User: The target is a bacterial ankyrin repeat domain-containing protein.

Target sequence: MASKRVTRAHLKLAVENEQWDLLDRLLEVDRTHMNDPSYFTDTWGEWWGLLMECIRRDREDGVRILLKHGADRNMGNLGDCIPESPLEAAAEKKEILALLKNEKASEYRRKTDPPLPEPNAGDQRVNGQGQIAEETGLLFQMEGLE

Starting binder: QRYSRFELKRVMDEALEEGKEIFLKNGKITDEEIKRLIKKYGLSYYEILFTQQLATDIEEIELQRQ

Predicted complex (target, then binder):
């Protein structure tokens, strides 16, 4: 399996070190883990993925690269915490907000990929939901999914 | 078995440490061992989160050793 060419750790380090050209090349090779919602965490039990980290760091270059490769622009934070969507995280960041609202910013499209986890399903989603969404809560995706 | 976020963080950290110990001791961790940890720590609602975090931690260990 040549499929182990790009791991979650590779992508995480590229974002942490703000190496955007490297991130772009890694995602050209393997996008399997791009939308995982669990790359970053804090001491309070919140988790978030690559796109949210780029938004929170106000790094338009990272956001452009992720969206170019088809990142899920709706993937927000997870955990038993106040939910925050990408649009909400970008509310005072005009360039990033514009990118998130521009449906044509993504070049790559997911054709046969499995469905992504639901971000922010109600106040809980990303949420691990302090208030678990009754239908799935965090449960879903985390549980199994979904 | 839903945890508050502080409880979840503590439980997740304990489960992750045990998973990493298994990996360091055996050179790998099997799906059965991962499922056992999920059951042991009551993480069924958080299975994807746990599995992804453990995989990432192991991958980071492997990169440090290279």
């Amino acid at each position: 399996m040549a499929s182990k060419r790009v791991t979650r750790a590779h992508l995480k380090l590229a974002v942490e070190n703000e190496q955007w050209d490297l991130l772009d090349r890694l995602l050209e090779v393997d996008r399997t883990h791009m939308n995982d919602p669990s790359y970053f965490t804090d001491t309070w039990g919140e988790w978030w993925g690559l796109l949210m980290e780029c938004i929170r760091r106000d790094r338009e270059d990272g956001v452009r690269i992720l969206l170019k490769h088809g990142a899920d622009r709706n993937m927000g934070n997870l955990g038993d915490c106040i939910p925050e969507s990408p649009l909400e995280a970008a509310a005072e960041k005009k360039e990033i907000l514009a990118l998130l609202k521009n449906e044509k910013a993504s070049e790559y499209r997911r054709k046969t990929d499995p469905p992504l986890p639901e971000p922010n399903a109600g106040d809980q989603r990303v949420n691990g939901q302090g208030q678990i969404a009754e239908e799935t809560g965090l449960l879903f995706q985390m549980e199994g999914l979904e | 078995q839903r945890y508050s976020r502080f409880e979840l963080k503590r439980v997740m950290d304990e489960a992750l440490e045990e998973g990493k110990e298994i990996f360091l001791k055996n050179g790998k961790i099997t799906d059965e061992e991962i499922k056992r940890l999920i059951k042991k720590y009551g993480l069924s609602y958080y299975e994807i989160l746990f599995t992804q975090q453990l995989a990432t931690d192991i991958e980071e260990i492997e990169l440090q050793r290279q």

All structures and binding effects here are computational predictions, not experimental measurements. What does the binder mutation E59F do?

Model: Predicted binding is weaker than for the starting design, our baseline. E59, in the binder's third helix, rests against target T7 and hydrogen-bonds to the backbone of R8 and A9. Phenylalanine cannot make those bonds, and the design has no reliable placement on the target.

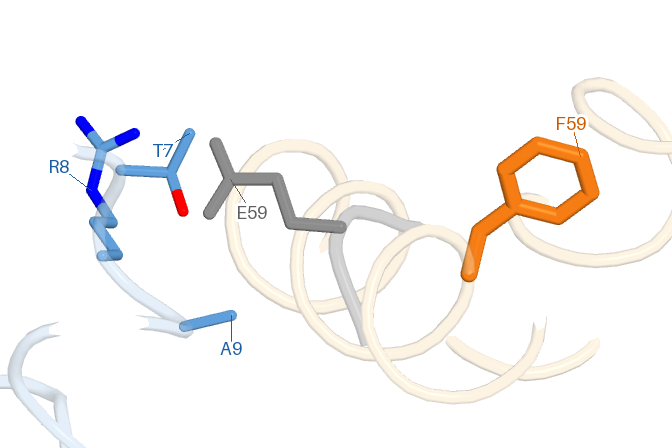
E59F overlaid on the baseline pose near target T7, R8 and A9, with the old side chain gray, the new one orange and target residues blue. These views use one predicted model apiece and draw its polar contacts as dashes; the text counts only contacts that most of the models share.

User: What about E59K?

Model: It scores below the baseline, with an uncertain pose. Glutamate can accept hydrogen bonds from backbone NH groups, whereas lysine is a donor and would bring positive charge close to target R8.

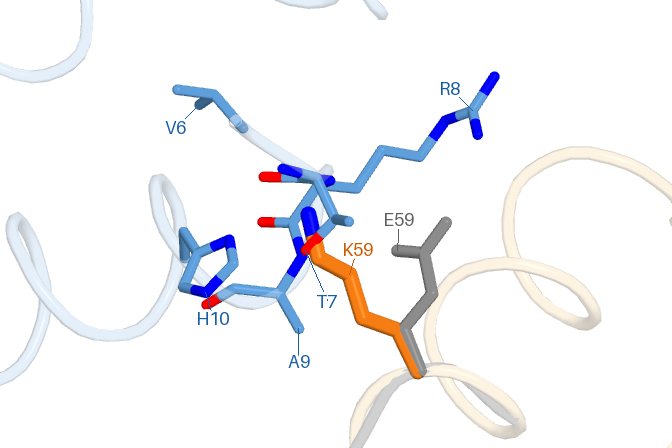
E59K overlaid on the baseline pose beside target V6 through H10.

User: How does L8V fare?

Model: Binding is predicted to weaken. L8, in the binder's first helix, lies against target W47. The shorter, branched valine may reach that ring less well, though the new pose is too doubtful to tell.

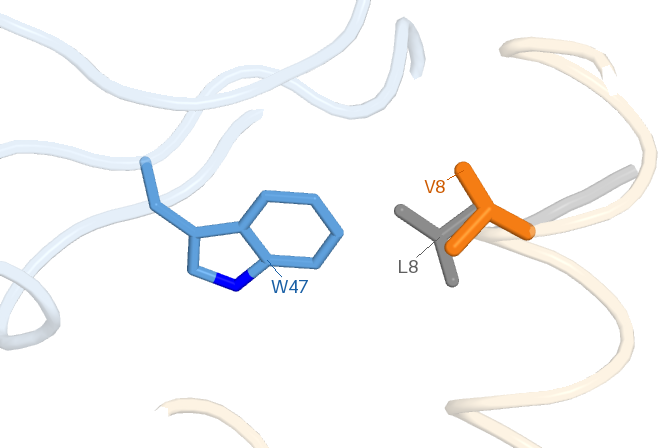
L8V overlaid on the baseline pose with target W47.

User: And Y46W/Q53L?

Model: This design scores lower and has no dependable pose. Binder Y46 is a loop residue without a consistent target contact, while Q53, in the third helix, touches target W47. Both mutations add hydrophobic character, and their effects cannot be separated.

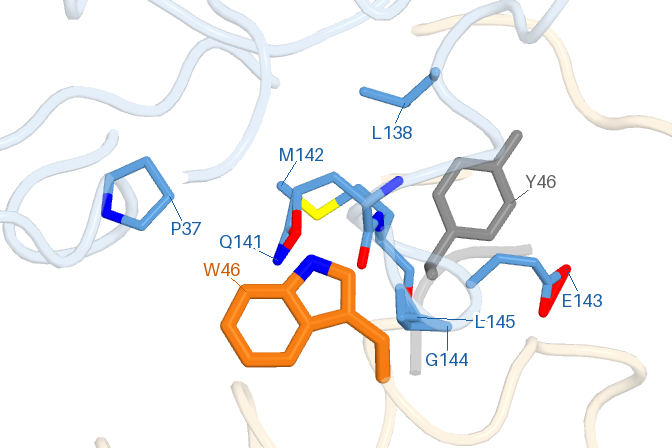
Y46W overlaid on the baseline pose near target P37, L138 and Q141 through L145.

User: What happens with Q52E?

Model: Predicted binding is weaker. Q52, in the binder's third helix, sits against target D36 and hydrogen-bonds to S38. Glutamate keeps the shape but would put a negative charge beside D36. Repulsion is plausible, although the pose is unresolved.

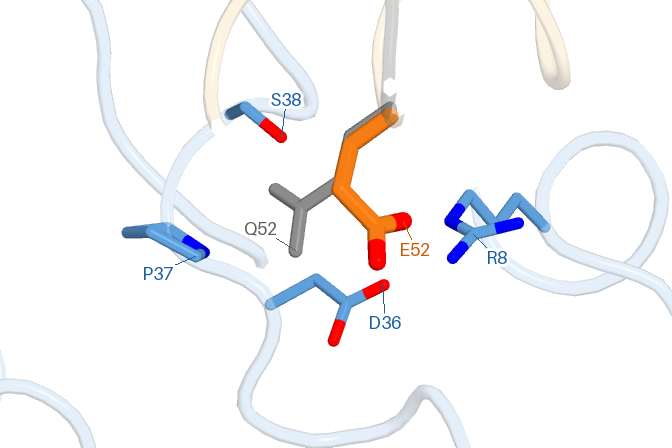
Q52E overlaid on the baseline pose with target R8, D36, P37 and S38.

User: How does E59R compare?

Model: It falls below the baseline, without a trustworthy placement. Arginine, like lysine, is a positively charged donor, so it probably cannot replace glutamate's bonds to the target's R8 and A9 backbone.

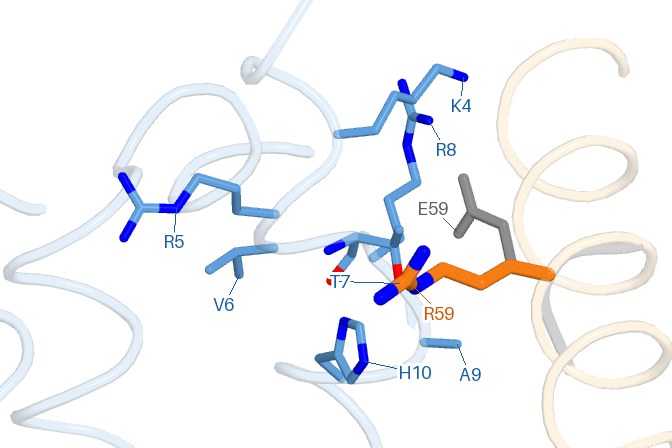
E59R overlaid on the baseline pose beside target K4 through H10.

User: What does E60D do?

Model: It weakens predicted binding. E60, in the binder's third helix, forms a salt bridge with target K12. Aspartate keeps the charge but is one carbon shorter, so reach may matter. The new contacts are too uncertain to confirm this.

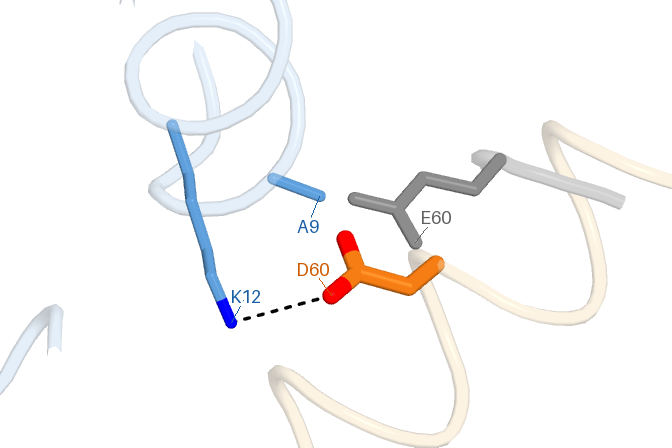
E60D with target A9 and K12.

User: And R5K?

Model: The design scores below the baseline, and its position is unclear. R5, in the binder's first helix, hydrogen-bonds to the backbone of target W44 and lies against W44 and D80. Lysine retains the charge but lacks the flat guanidinium group, which may suit both the ring and the backbone.

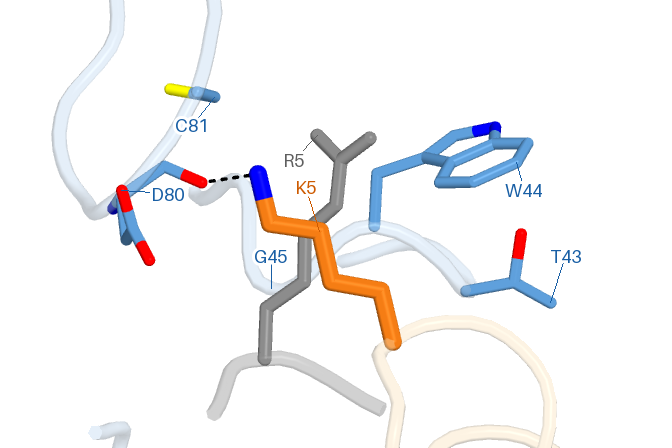
R5K with target T43, W44, G45, D80 and C81.

User: What about L8A?

Model: Predicted binding drops, and no reliable pose emerges. Alanine removes most of the side chain that meets target W47. Together with valine, this suggests that the contact needs leucine's reach.

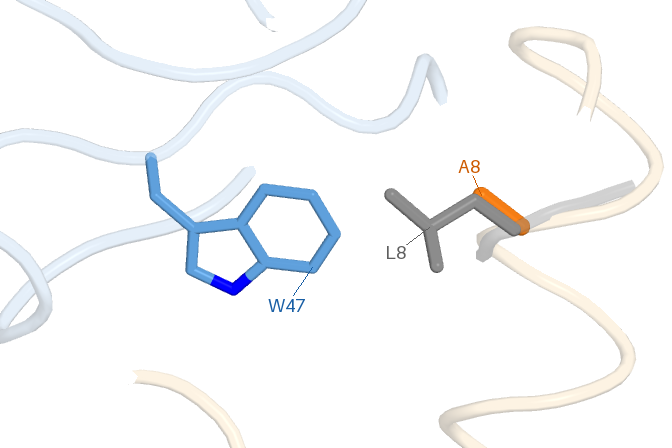
L8A overlaid on the baseline pose with target W47.

User: How does E59L do?

Model: It scores lower, with a doubtful placement. Leucine is close to glutamate in size but cannot hydrogen-bond to the target's R8 and A9 backbone. Like phenylalanine, lysine and arginine, it lacks the carboxylate, the likely common cause.

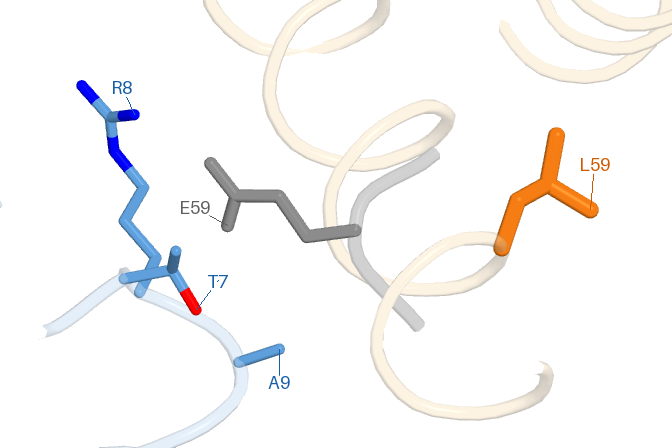
E59L overlaid on the baseline pose with target T7, R8 and A9.

User: What happens with Y45N/Q52P?

Model: Predicted binding is much stronger, and this becomes the baseline. Binder Y45, in a loop, only grazes target L138, and N45 has no consistent contact. P52 stays against target D36 but gives up glutamine's hydrogen bond to S38.

The binder repositions: its I48 meets target P37, and its L49 gains a backbone hydrogen bond to S38 and a contact with L78, while Q53 loses its packing against W47. Proline restricts the backbone and may encourage this seating, but neither mutation can take the credit alone.

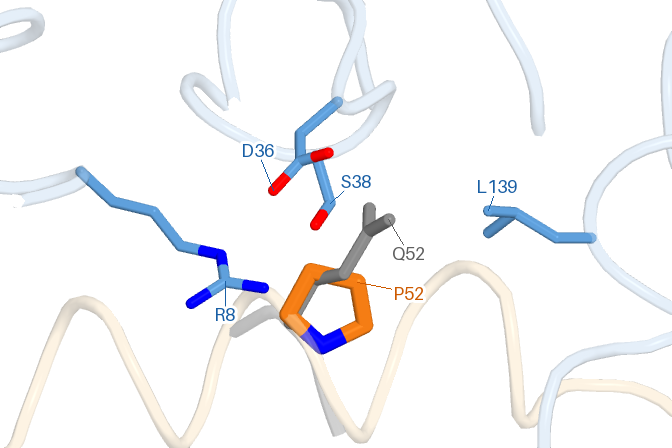
Q52P with target R8, D36, S38 and L139, the old binder overlaid on the new pose.

User: What does R5P do on that baseline?

Model: It scores far below it. Binder R5 hydrogen-bonds to the backbone of target W44, uses its own backbone to bond to D80, and rests against both. Proline has neither a long side chain nor a backbone NH, and keeps only a contact with D80. The pose moves and binder E60 settles against target K12, which apparently cannot compensate.

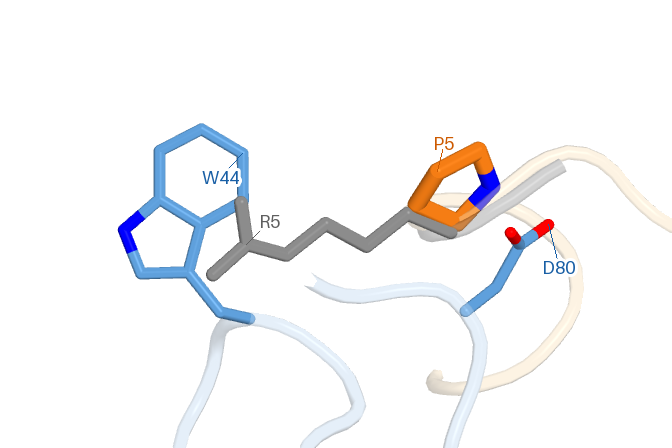
R5P with target W44 and D80, the old binder overlaid on the new pose.

User: And P52N?

Model: Binding is predicted to be much weaker. N52 trades proline's contact with target D36 for packing and a hydrogen bond with R8. As the binder shifts, E60 gains contact with target K12, but I48 leaves P37, and the backbone bonds from R5 to D80 and L49 to S38 disappear. Proline seems to support the wider interface better than asparagine, despite the latter's new bond.

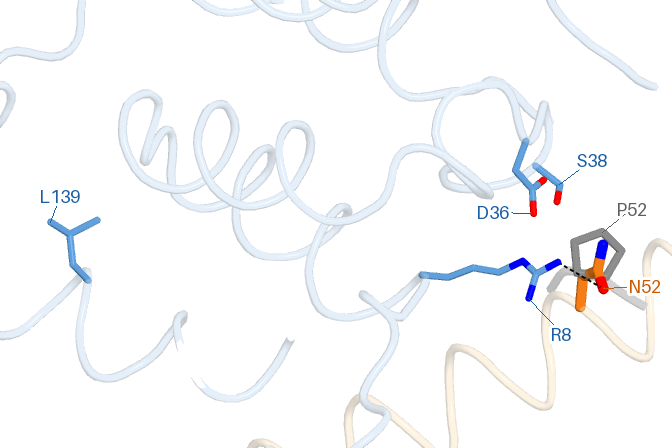
P52N with target R8, D36, S38 and L139.

User: How does D31H/I48S fare?

Model: It scores far lower and cannot be placed reliably. D31, in the binder's second helix, has no lasting target contact, whereas I48, in the third, lies against target P37 and L78. Small, polar serine would give up that hydrophobic packing, but D31H could also contribute.

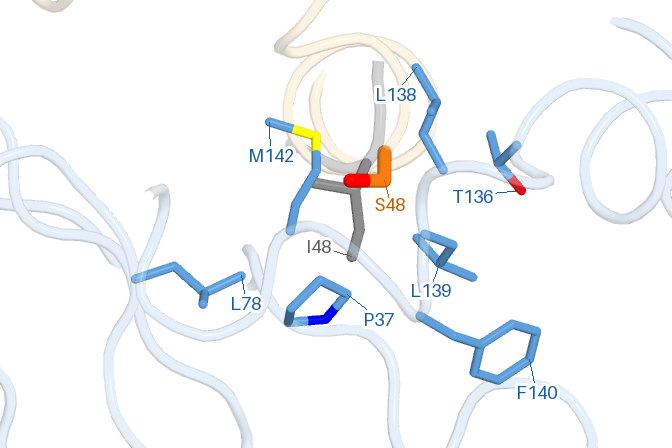
I48S overlaid on the baseline pose near target P37, L78, T136, L138, L139, F140 and M142.

User: What about Y46G?

Model: Predicted binding is weaker. Neither tyrosine nor glycine holds a contact with the target here, so local contacts do not explain it. The pose shifts, and binder K9's hydrogen bond to target T41 becomes simple packing. Glycine may loosen the binder's loop.

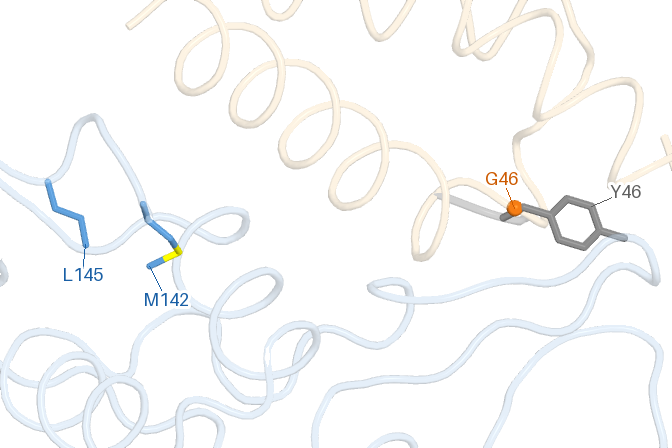
Y46G with target M142 and L145.

User: What does T56I do?

Model: It scores above the baseline and replaces it. T56, in the binder's third helix, touches target R8, and isoleucine keeps that contact while reaching Y39. The larger nonpolar side chain probably suits the arginine's carbon chain and the tyrosine ring. The gain comes despite a shift that costs binder Q53 its hydrogen bonds to S38 and W47, and E59 its salt bridge with R8. Binder P52 also comes to rest against R8.

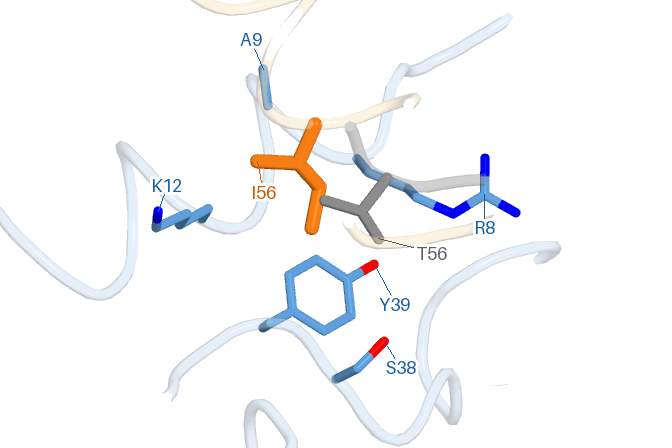
T56I with target R8, A9, K12, S38 and Y39.

User: And K9Y?

Model: Predicted binding falls sharply. K9, in the binder's first helix, hydrogen-bonds to the backbone of target D42 and runs along T43, G45 and W47. Tyrosine touches D42 and T43 but loses the bond and the other contacts, and binder L63 leaves target A9 as the pose changes. A flexible chain with an amine tip seems to fit better than a rigid ring.

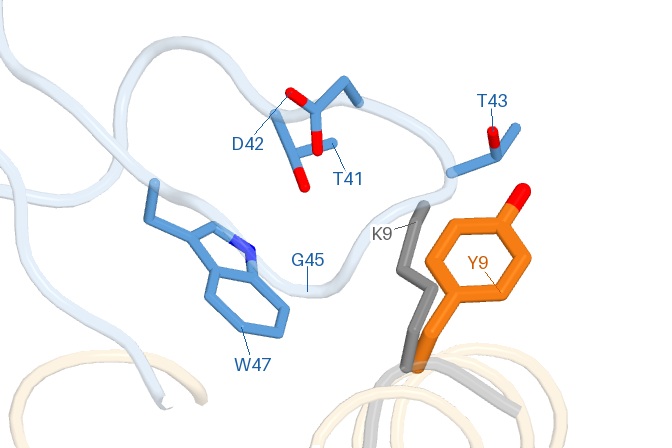
K9Y with target T41, D42, T43, G45 and W47.

User: How does Q53A compare?

Model: Predicted binding is stronger, making this the new baseline. Binder Q53 only brushes target S38, Y39, T41 and W47, whereas A53 hydrogen-bonds to S38 through its backbone. The binder shifts, bringing L49 against target P37 and S38, and P52 against D36. A smaller, helix-friendly side chain may let the third helix sit closer.

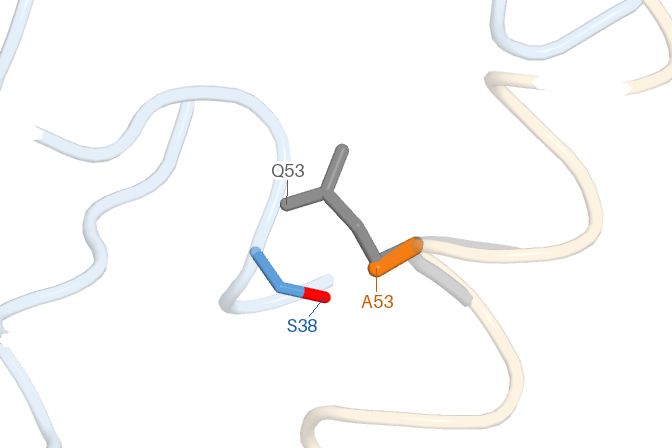
Q53A with target S38, the old binder overlaid on the new pose.

User: Which design is best overall, and what does this target want?

Model: The best is Y45N/Q52P/Q53A/T56I, which scores far above the start and has a confidently predicted interface.

Final binder: QRYSRFELKRVMDEALEEGKEIFLKNGKITDEEIKRLIKKYGLSNYEILFTPALAIDIEEIELQRQ

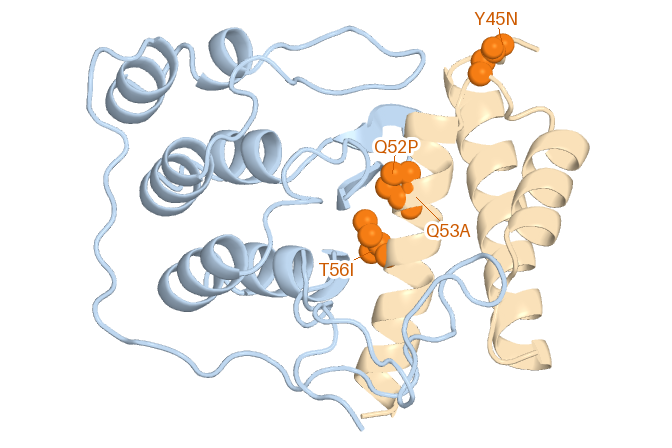
The whole final complex, with the target pale blue, the binder pale orange and side chains that differ from the start as orange spheres.

In the binder's first helix, the predictions favor arginine at 5, against target W44, D80 and C81, leucine at 8, against W47, and lysine at 9, bonding to the D42 backbone. Binder F6 and M12 also cover the two tryptophans, though neither is varied here.

In the third helix, they favor hydrophobic I48 and L49 around target P37, proline at 52 beside D36 and R8 (introduced together with N45), alanine at 53 by S38, and isoleucine at 56 against R8 and Y39. Both glutamates are worth keeping: E59 bonds to the target's R8 and A9 backbone and forms a salt bridge with R8 in the final design, while E60 pairs with K12. Binder L63, also unvaried, rests on target A9 and H10.

The predictions argue against hydrophobic or positive residues at 59, shorter side chains at 8 or 60, lysine or proline at 5, tyrosine at 9, glutamate or asparagine at 52, and glycine at 46. Keeping a charge is not enough at 5 or 60, where shape and reach appear to matter too.